# Side-chain replacements in a minibinder against a streptococcal DUS-like protein

A phenylalanine near the target's N terminus stood at the centre of the site, surrounded by side chains from two binder helices. The target was a DUS-like FMN-binding domain-containing protein from Streptococcus, possibly a single domain of it, and the binder was a 90-residue minibinder. All structures and binding outcomes were computed, and none was measured.

Target sequence: MGNPYLFNQINHYFETGELLPDLTFEDKMKIAYEHLKRLINLKGENVAVREFRGLAPHYLRGTSGAAKLRGAISQASTLAEIEALLQLDKA

Starting binder: SEAYEYLAEAYNAIPKMRILLKDFPDILAKFEKLEKKFKKKIAKVEKKREKGEGSEDKIDLMIDEVIDNFAVELGKIFKAFIKAAKAANQ

In silico complex, binder last:
């Protein structure tokens, strides 16, 4: 479960007294994608995508519209397939 | 490396949590146990690195996993703190 947002929430609360809101589904997908990119840099696309299949459910847990997406990610073999599923090719 | 940048973020959060929790001793005690466990696990991974055991990529992944597990438990402590802080302000 790669959730670096918690440290941002703690830092923001410490500095301002305000609590950052819970992440949206779209925010969770962006965080998961950034984690996959770190894995690719560390171990190459083939291994990273395979491990991402195990990580992605944790990012998407509790998201009502995501069951099909989780299933599709479990079958993905390439970064391009993951990008298409997460719809991150939009600028 | 990105694993060590992630580790730095965790280390930066630790003293801030201690300051926030200073008036909540029961929650602070839970945090201190969690912090000790986290530092022990990181130290074990660093010993593997010093001995040349495993690739740098494997070491970085181990560090990421330790941080992720720490963040899950720290999130529970942070939520308990927020609840307690709200109650104290009423």

That phenylalanine, target Phe7, initially lay against Tyr6, Glu9, Ala10 and Ala13 of binder helix 1 and Ile67, Phe70, Ala71 and Leu74 of binder helix 3. Each mutant was made from the best design so far, called the incumbent, and compared with it. All replacements were in the binder, and target residues are identified as such.

## 1. Tryptophan in place of Ala13

Tryptophan in place of Ala13 was examined, and predicted binding was greatly diminished by it. Ala13, on helix 1, had rested against target Phe7, whereas the mutant could not be placed reliably on the target. The indole was probably too large for a space that suited a methyl group.

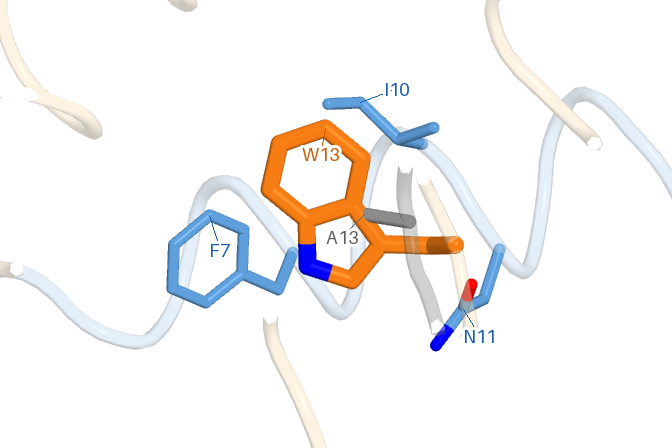
Tryptophan (orange) in place of Ala13 (gray), overlaid on the earlier pose, with target Phe7, Ile10 and Asn11 in blue. In every panel, a dashed line is a polar contact in that particular model; the discussion ignores those that don't recur across predictions.

## 2. Glutamate in place of Asp68

Swapping in glutamate for Asp68 was predicted to leave an equally good binder. The aspartate on helix 3 had only grazed target Gly2, Asn3 and His35. The longer glutamate kept the charge and settled against target Gly2, while binder Glu2 gained a salt bridge to target Arg38. Neither contact brought a net advantage.

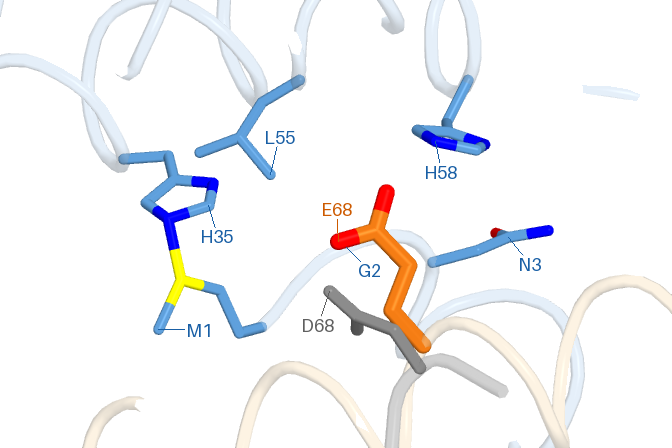
Glutamate in place of Asp68, with target residues including Gly2, Asn3 and His35.

## 3. Methionine in place of Ala10 and leucine in place of Phe78

With methionine in place of Ala10 and leucine in place of Phe78, binding was expected to fall far below the incumbent's. Ala10 had touched target Phe7, and Phe78 had spanned target Leu6, Gln9, Ile10, Tyr13 and Leu19. No dependable binding geometry emerged for the mutant. Methionine may have crowded the interface, or leucine may have left a hydrophobic patch underfilled, but the two effects could not be separated.

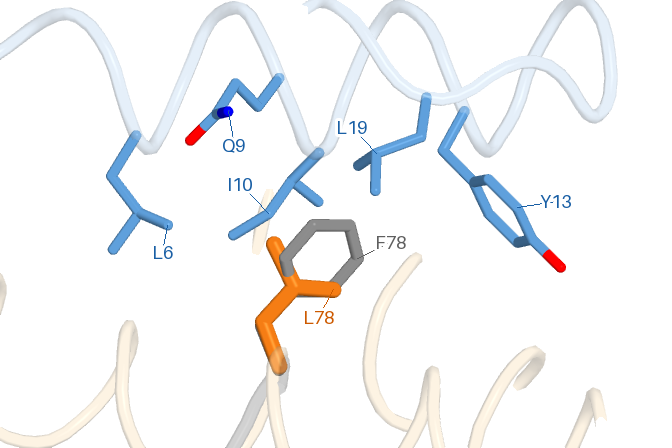
Leucine in place of Phe78, overlaid on the earlier pose, with target Leu6, Gln9, Ile10, Tyr13 and Leu19.

## 4. Glutamine in place of Ile19

Glutamine in place of Ile19 gave a binder predicted to be on par with the incumbent. Both side chains leaned from helix 1 onto target Phe14. The methylene groups of glutamine may have supplied enough contact, suggesting that a fully hydrophobic residue was unnecessary here.

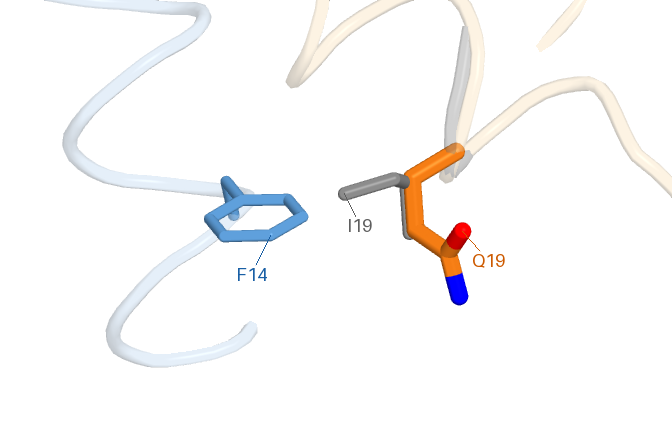
Glutamine in place of Ile19 beside target Phe14, with the old binder overlaid on the new pose.

## 5. Tryptophan in place of Glu2

With tryptophan in place of Glu2, modelled binding was essentially unaffected. Neither residue held a persistent contact with the target from this position at the start of helix 1. The large aromatic surface apparently found nothing to bury itself against.

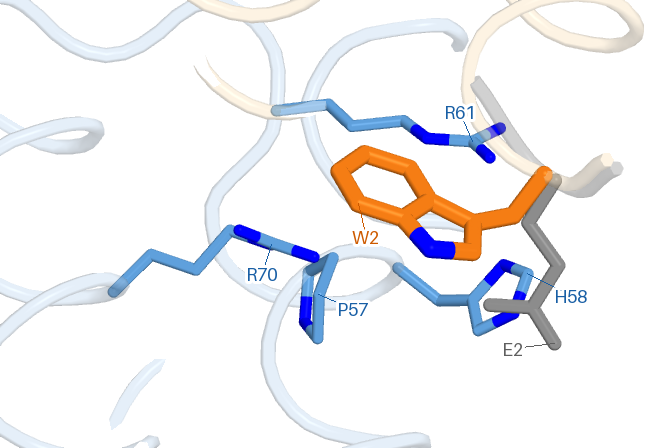
Tryptophan in place of Glu2, with target Pro57, His58, Arg61 and Arg70 and the old binder overlaid on the new pose.

## 6. Threonine in place of Ala71

Threonine in place of Ala71 seemed not to matter for predicted binding. Like alanine, it met target Phe7 from helix 3, although the binder shifted on the target. The small branched side chain appeared to be accommodated without finding a new partner.

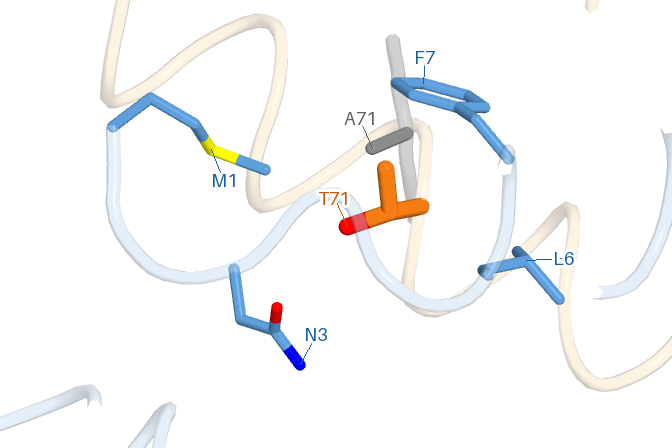
Threonine in place of Ala71, with target Met1, Asn3, Leu6 and Phe7.

## 7. Tyrosine in place of Asp68

Tyrosine in place of Asp68 was examined, and computed binding was little changed. Where aspartate had made only glancing contacts, the ring lay against target His35 and Arg38. The binder moved, bringing Leu61 onto target Asn41 and Asp64 into a salt bridge with target Arg38, but parting Tyr6 from target Phe7. The gains and the loss may have cancelled.

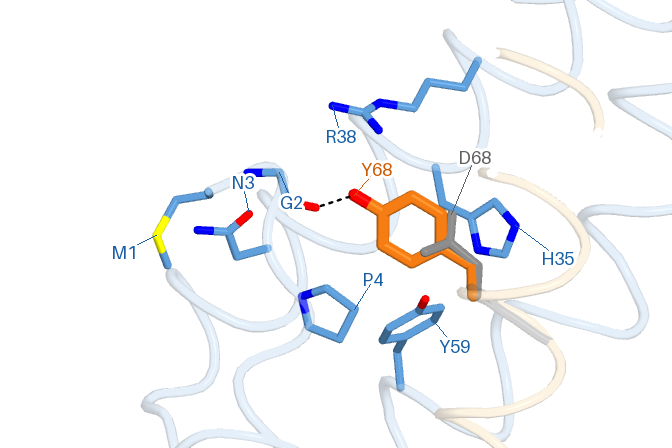
Tyrosine in place of Asp68, with target residues including His35 and Arg38 and the old binder overlaid on the new pose.

## 8. Leucine in place of Glu2 and glutamate in place of Ala71

Introducing leucine in place of Glu2 and glutamate in place of Ala71 left predicted affinity about the same. In a shifted pose, the previously unengaged position 2 reached target Leu42, and position 71 exchanged target Phe7 for target Leu6. A hydrophobic gain might have offset the cost of a charge near nonpolar residues, or both replacements might have been neutral.

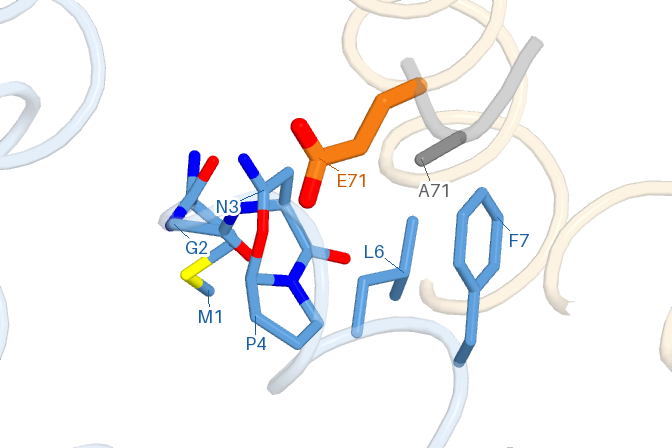
Glutamate in place of Ala71, with target residues including Asn3, Leu6 and Phe7.

## 9. Lysine in place of Glu2 and tyrosine in place of Ile19

For the mutant with lysine in place of Glu2 and tyrosine in place of Ile19, binding was expected to stay level. Position 2 still lacked a stable partner after the charge reversal, and tyrosine met target Phe14 as isoleucine had. A salt bridge appeared between binder Asp64 and target Arg38 without evident benefit. The starting design remained the incumbent.

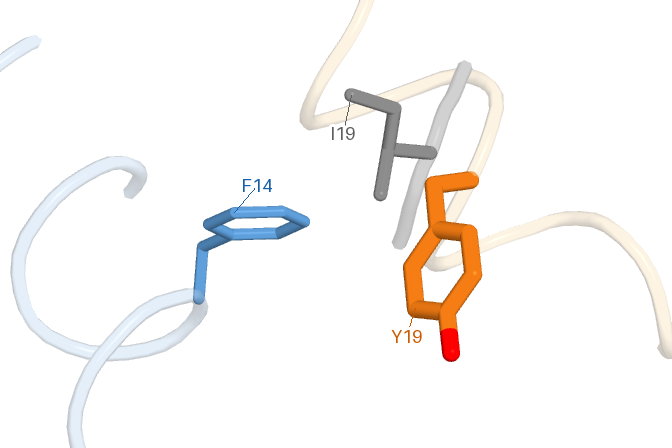
Tyrosine in place of Ile19, with target Phe14.

## 10. Arginine in place of Asp57 and isoleucine in place of Val72

Arginine in place of Asp57 together with isoleucine in place of Val72 gave a binder predicted to be better than the incumbent. Position 57 merely brushed the target, at Leu42 before and Asn41 afterwards. Val72 had made no lasting contact, but isoleucine, one carbon larger, reached target His58 and Tyr59.

The pose also shifted, adding contacts from binder Tyr6, Leu61 and Asp64 to target Gly2, Asn41 and Arg38, respectively. Packing against the two rings was a plausible source of the gain, although neither replacement was tested alone. Both were carried forward.

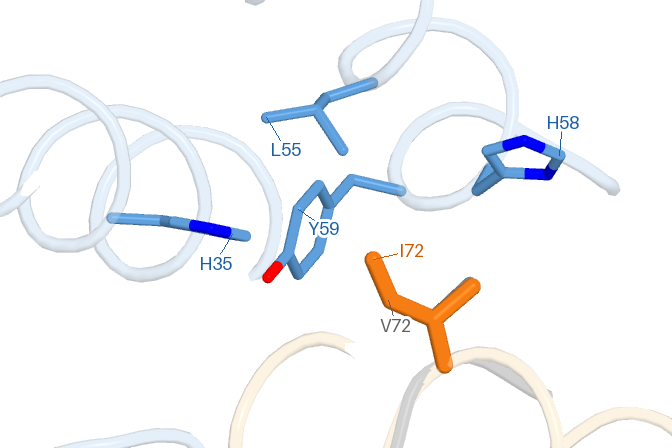
Isoleucine in place of Val72, with target His35, Leu55, His58 and Tyr59 and the old binder overlaid on the new pose.

## 11. Tyrosine in place of Leu61

With tyrosine in place of Leu61, modelled binding was worse. Leucine, on helix 3, had fitted against target Arg38, Asn41 and Leu42, whereas tyrosine met target Met1, Leu39, Leu42 and Lys43. Binder Tyr6 gained target Pro4 and Asp64 traded target Arg38 for Met1, while Ala13 lost target Ile10 and Lys58 lost target Leu42. The bulkier ring may have disturbed packing elsewhere, and leucine was retained.

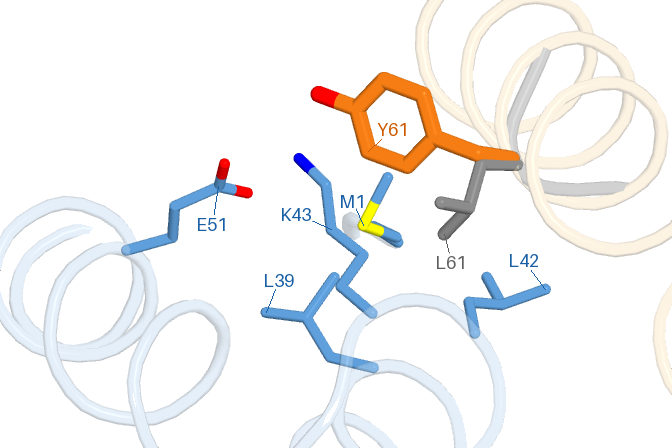
Tyrosine in place of Leu61, with target Met1, Leu39, Leu42, Lys43 and Glu51 and the old binder overlaid on the new pose.

## 12. Glutamate in place of Asp64

Glutamate in place of Asp64 seemed to help predicted binding. Both acids lay against target Arg38 from helix 3, so the contacts did not explain the difference. The extra methylene may have let the carboxylate approach the arginine more comfortably. Glu64 joined the incumbent.

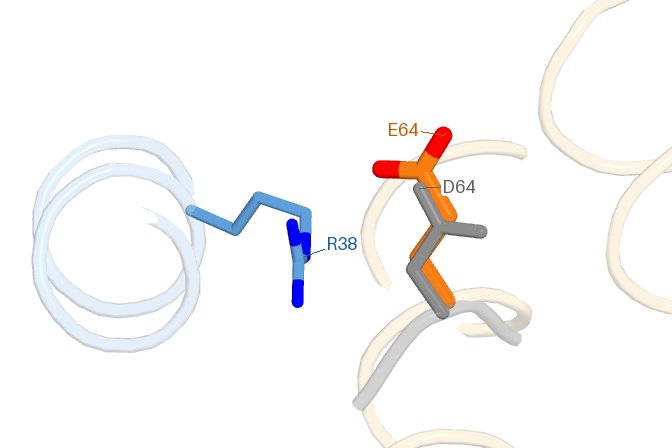
Glutamate in place of Asp64, with target Arg38.

## 13. Arginine in place of Glu65

Arginine in place of Glu65 was examined, and predicted binding was sharply diminished. The glutamate on helix 3 had hydrogen-bonded to target His35 and touched target Leu42, despite lying near the like charge of target Glu51. Arginine formed a salt bridge with that acid, but gave up both contacts and approached the positive target Lys43.

Binder Leu61, Glu64 and Asp68 also lost their packing with target Asn41, Arg38 and His35, respectively, although Tyr6 gained target Pro4. One new charge pair apparently could not repay these losses, and Glu65 stayed.

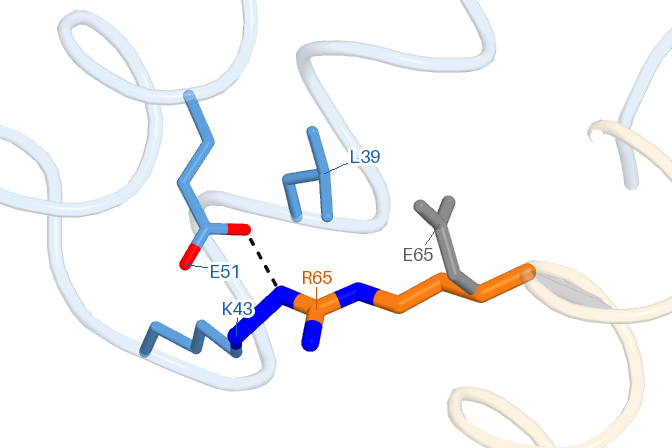
Arginine in place of Glu65, with target Leu39, Lys43 and Glu51 and the old binder overlaid on the new pose.

## 14. Methionine in place of Glu2

Swapping in methionine for Glu2 was predicted to leave the binder about as good as before. Unlike glutamate, it made steady contact with target Met1, which binder Tyr6 now also touched. Packing against a presumably mobile chain end may have been worth little, and the replacement was not kept.

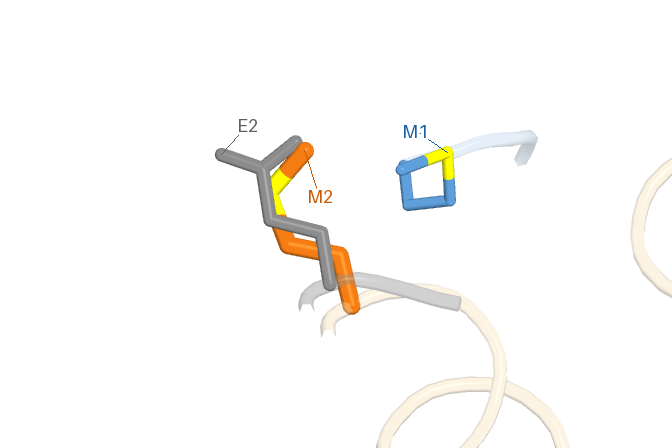
Methionine in place of Glu2, with target Met1.

## 15. Lysine in place of Glu73

Once lysine stood in place of Glu73, binding was expected to remain level with the incumbent's. Neither side chain engaged the target consistently from this helix 3 position, which probably explained why reversing the charge mattered so little.

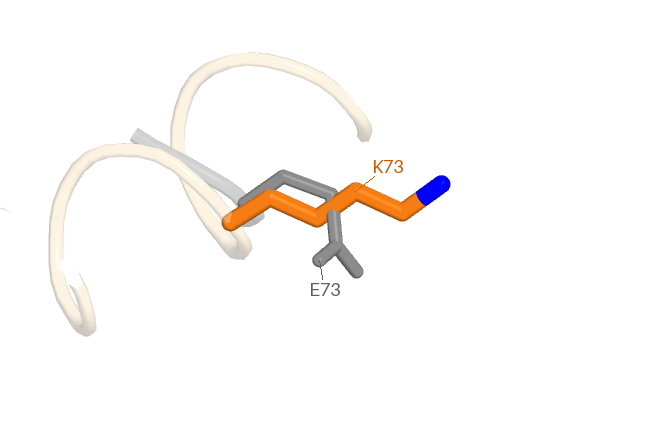
Lysine in place of Glu73, with no target residue near enough to be drawn.

## 16. Glutamine in place of Ala71

Glutamine in place of Ala71 yielded a binder predicted to be far better than the incumbent. In the incumbent, alanine had only skimmed target Asn3, Leu6 and Phe7. Glutamine hydrogen-bonded to the backbone of target Asn3, Tyr5, Leu6 and Phe7, and nestled against target Pro4 through Phe7. Binder Glu2 gained a hydrogen bond to the backbone of target Met1, while Tyr6 lost one to the backbone of target Asn3 but gained packing with target Met1 and Pro4.

The amide probably satisfied exposed backbone groups where a target loop entered a helix. Threonine is shorter and charged glutamate cannot donate a hydrogen bond, which might explain why neither had helped, although both were tested on an earlier incumbent and glutamate alongside another replacement. Gln71 was carried forward.

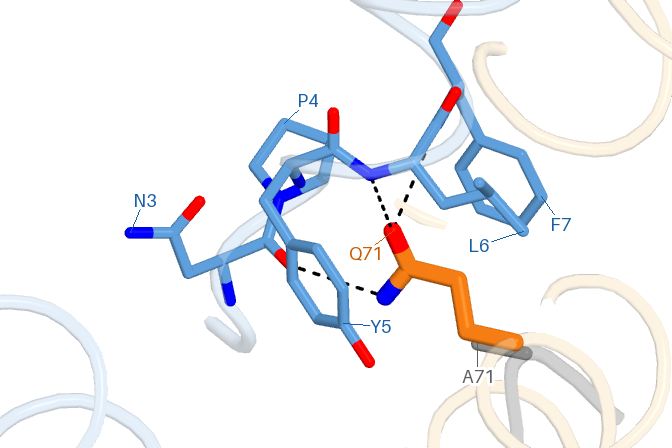
Glutamine in place of Ala71, with target Asn3, Pro4, Tyr5, Leu6 and Phe7.

## 17. Isoleucine in place of Leu20

With isoleucine in place of Leu20, computed binding was much the same. Both isomers rested on target Tyr13 and Phe14 from helix 1, suggesting that branching mattered little. Binder Glu9 lost contact with target Phe7, and Glu64 with target Met1, at no apparent cost. Leucine was retained.

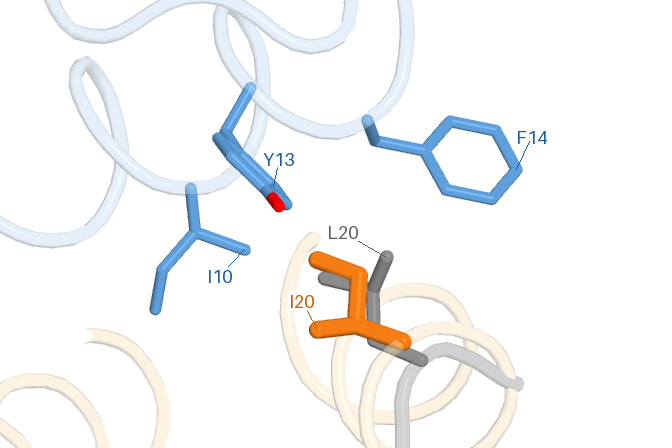
Isoleucine in place of Leu20, with target Ile10, Tyr13 and Phe14.

## The resulting design and the target's preferences

The best design overall was mutant 16, which carried Arg57, Glu64, Gln71 and Ile72. It was predicted to bind far better than the starting design, and its interface was modelled with confidence.

Final binder: SEAYEYLAEAYNAIPKMRILLKDFPDILAKFEKLEKKFKKKIAKVEKKREKGEGSERKIDLMIEEVIDNFQIELGKIFKAFIKAAKAANQ

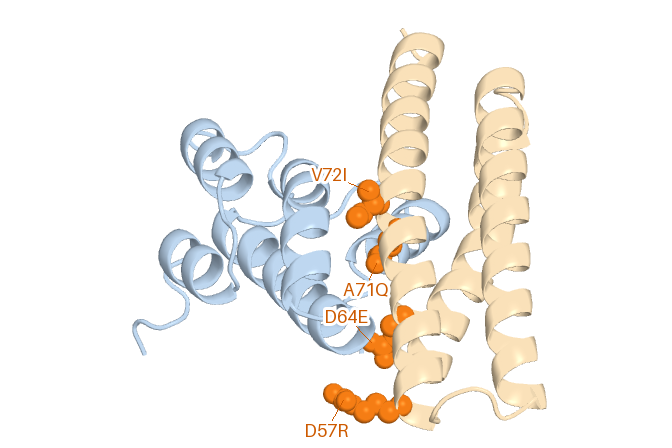
The final complex, with the target in pale blue, the binder in pale orange and the replaced side chains as orange spheres.

The predictions favored a close, largely hydrophobic enclosure of target Phe7, with alanines at binder positions 10 and 13 amid Tyr6, Ile67, Phe70 and Leu74. Further along, Phe78, Phe81, Ile82 and Leu20 covered target Tyr13, and Lys16 hydrogen-bonded to target Asn11, although most of these residues were never varied. Position 19 accepted aliphatic, aromatic or amide side chains against target Phe14.

The favored replacements all lay on helix 3. The clearest was glutamine at 71, a neutral amide long enough to reach the target backbone. Glutamate was preferred to aspartate at 64 and to arginine at 65: in the final model, Glu64 and Asp68 formed salt bridges with target Arg38, and Glu65 hydrogen-bonded to target His35. Leucine suited position 61, and isoleucine at 72, against target His58 and Tyr59, was favored jointly with Arg57.

The predictions argued against large rings at 13 and 61, arginine at 65, and methionine at 10 combined with leucine at 78. Replacements at 2, 68 and 73 offered no advantage, even when they added contacts. Overall, the models favored preserving the snug fit around target Phe7 while extending helix 3 side chains toward the target's N-terminal backbone and its Arg38.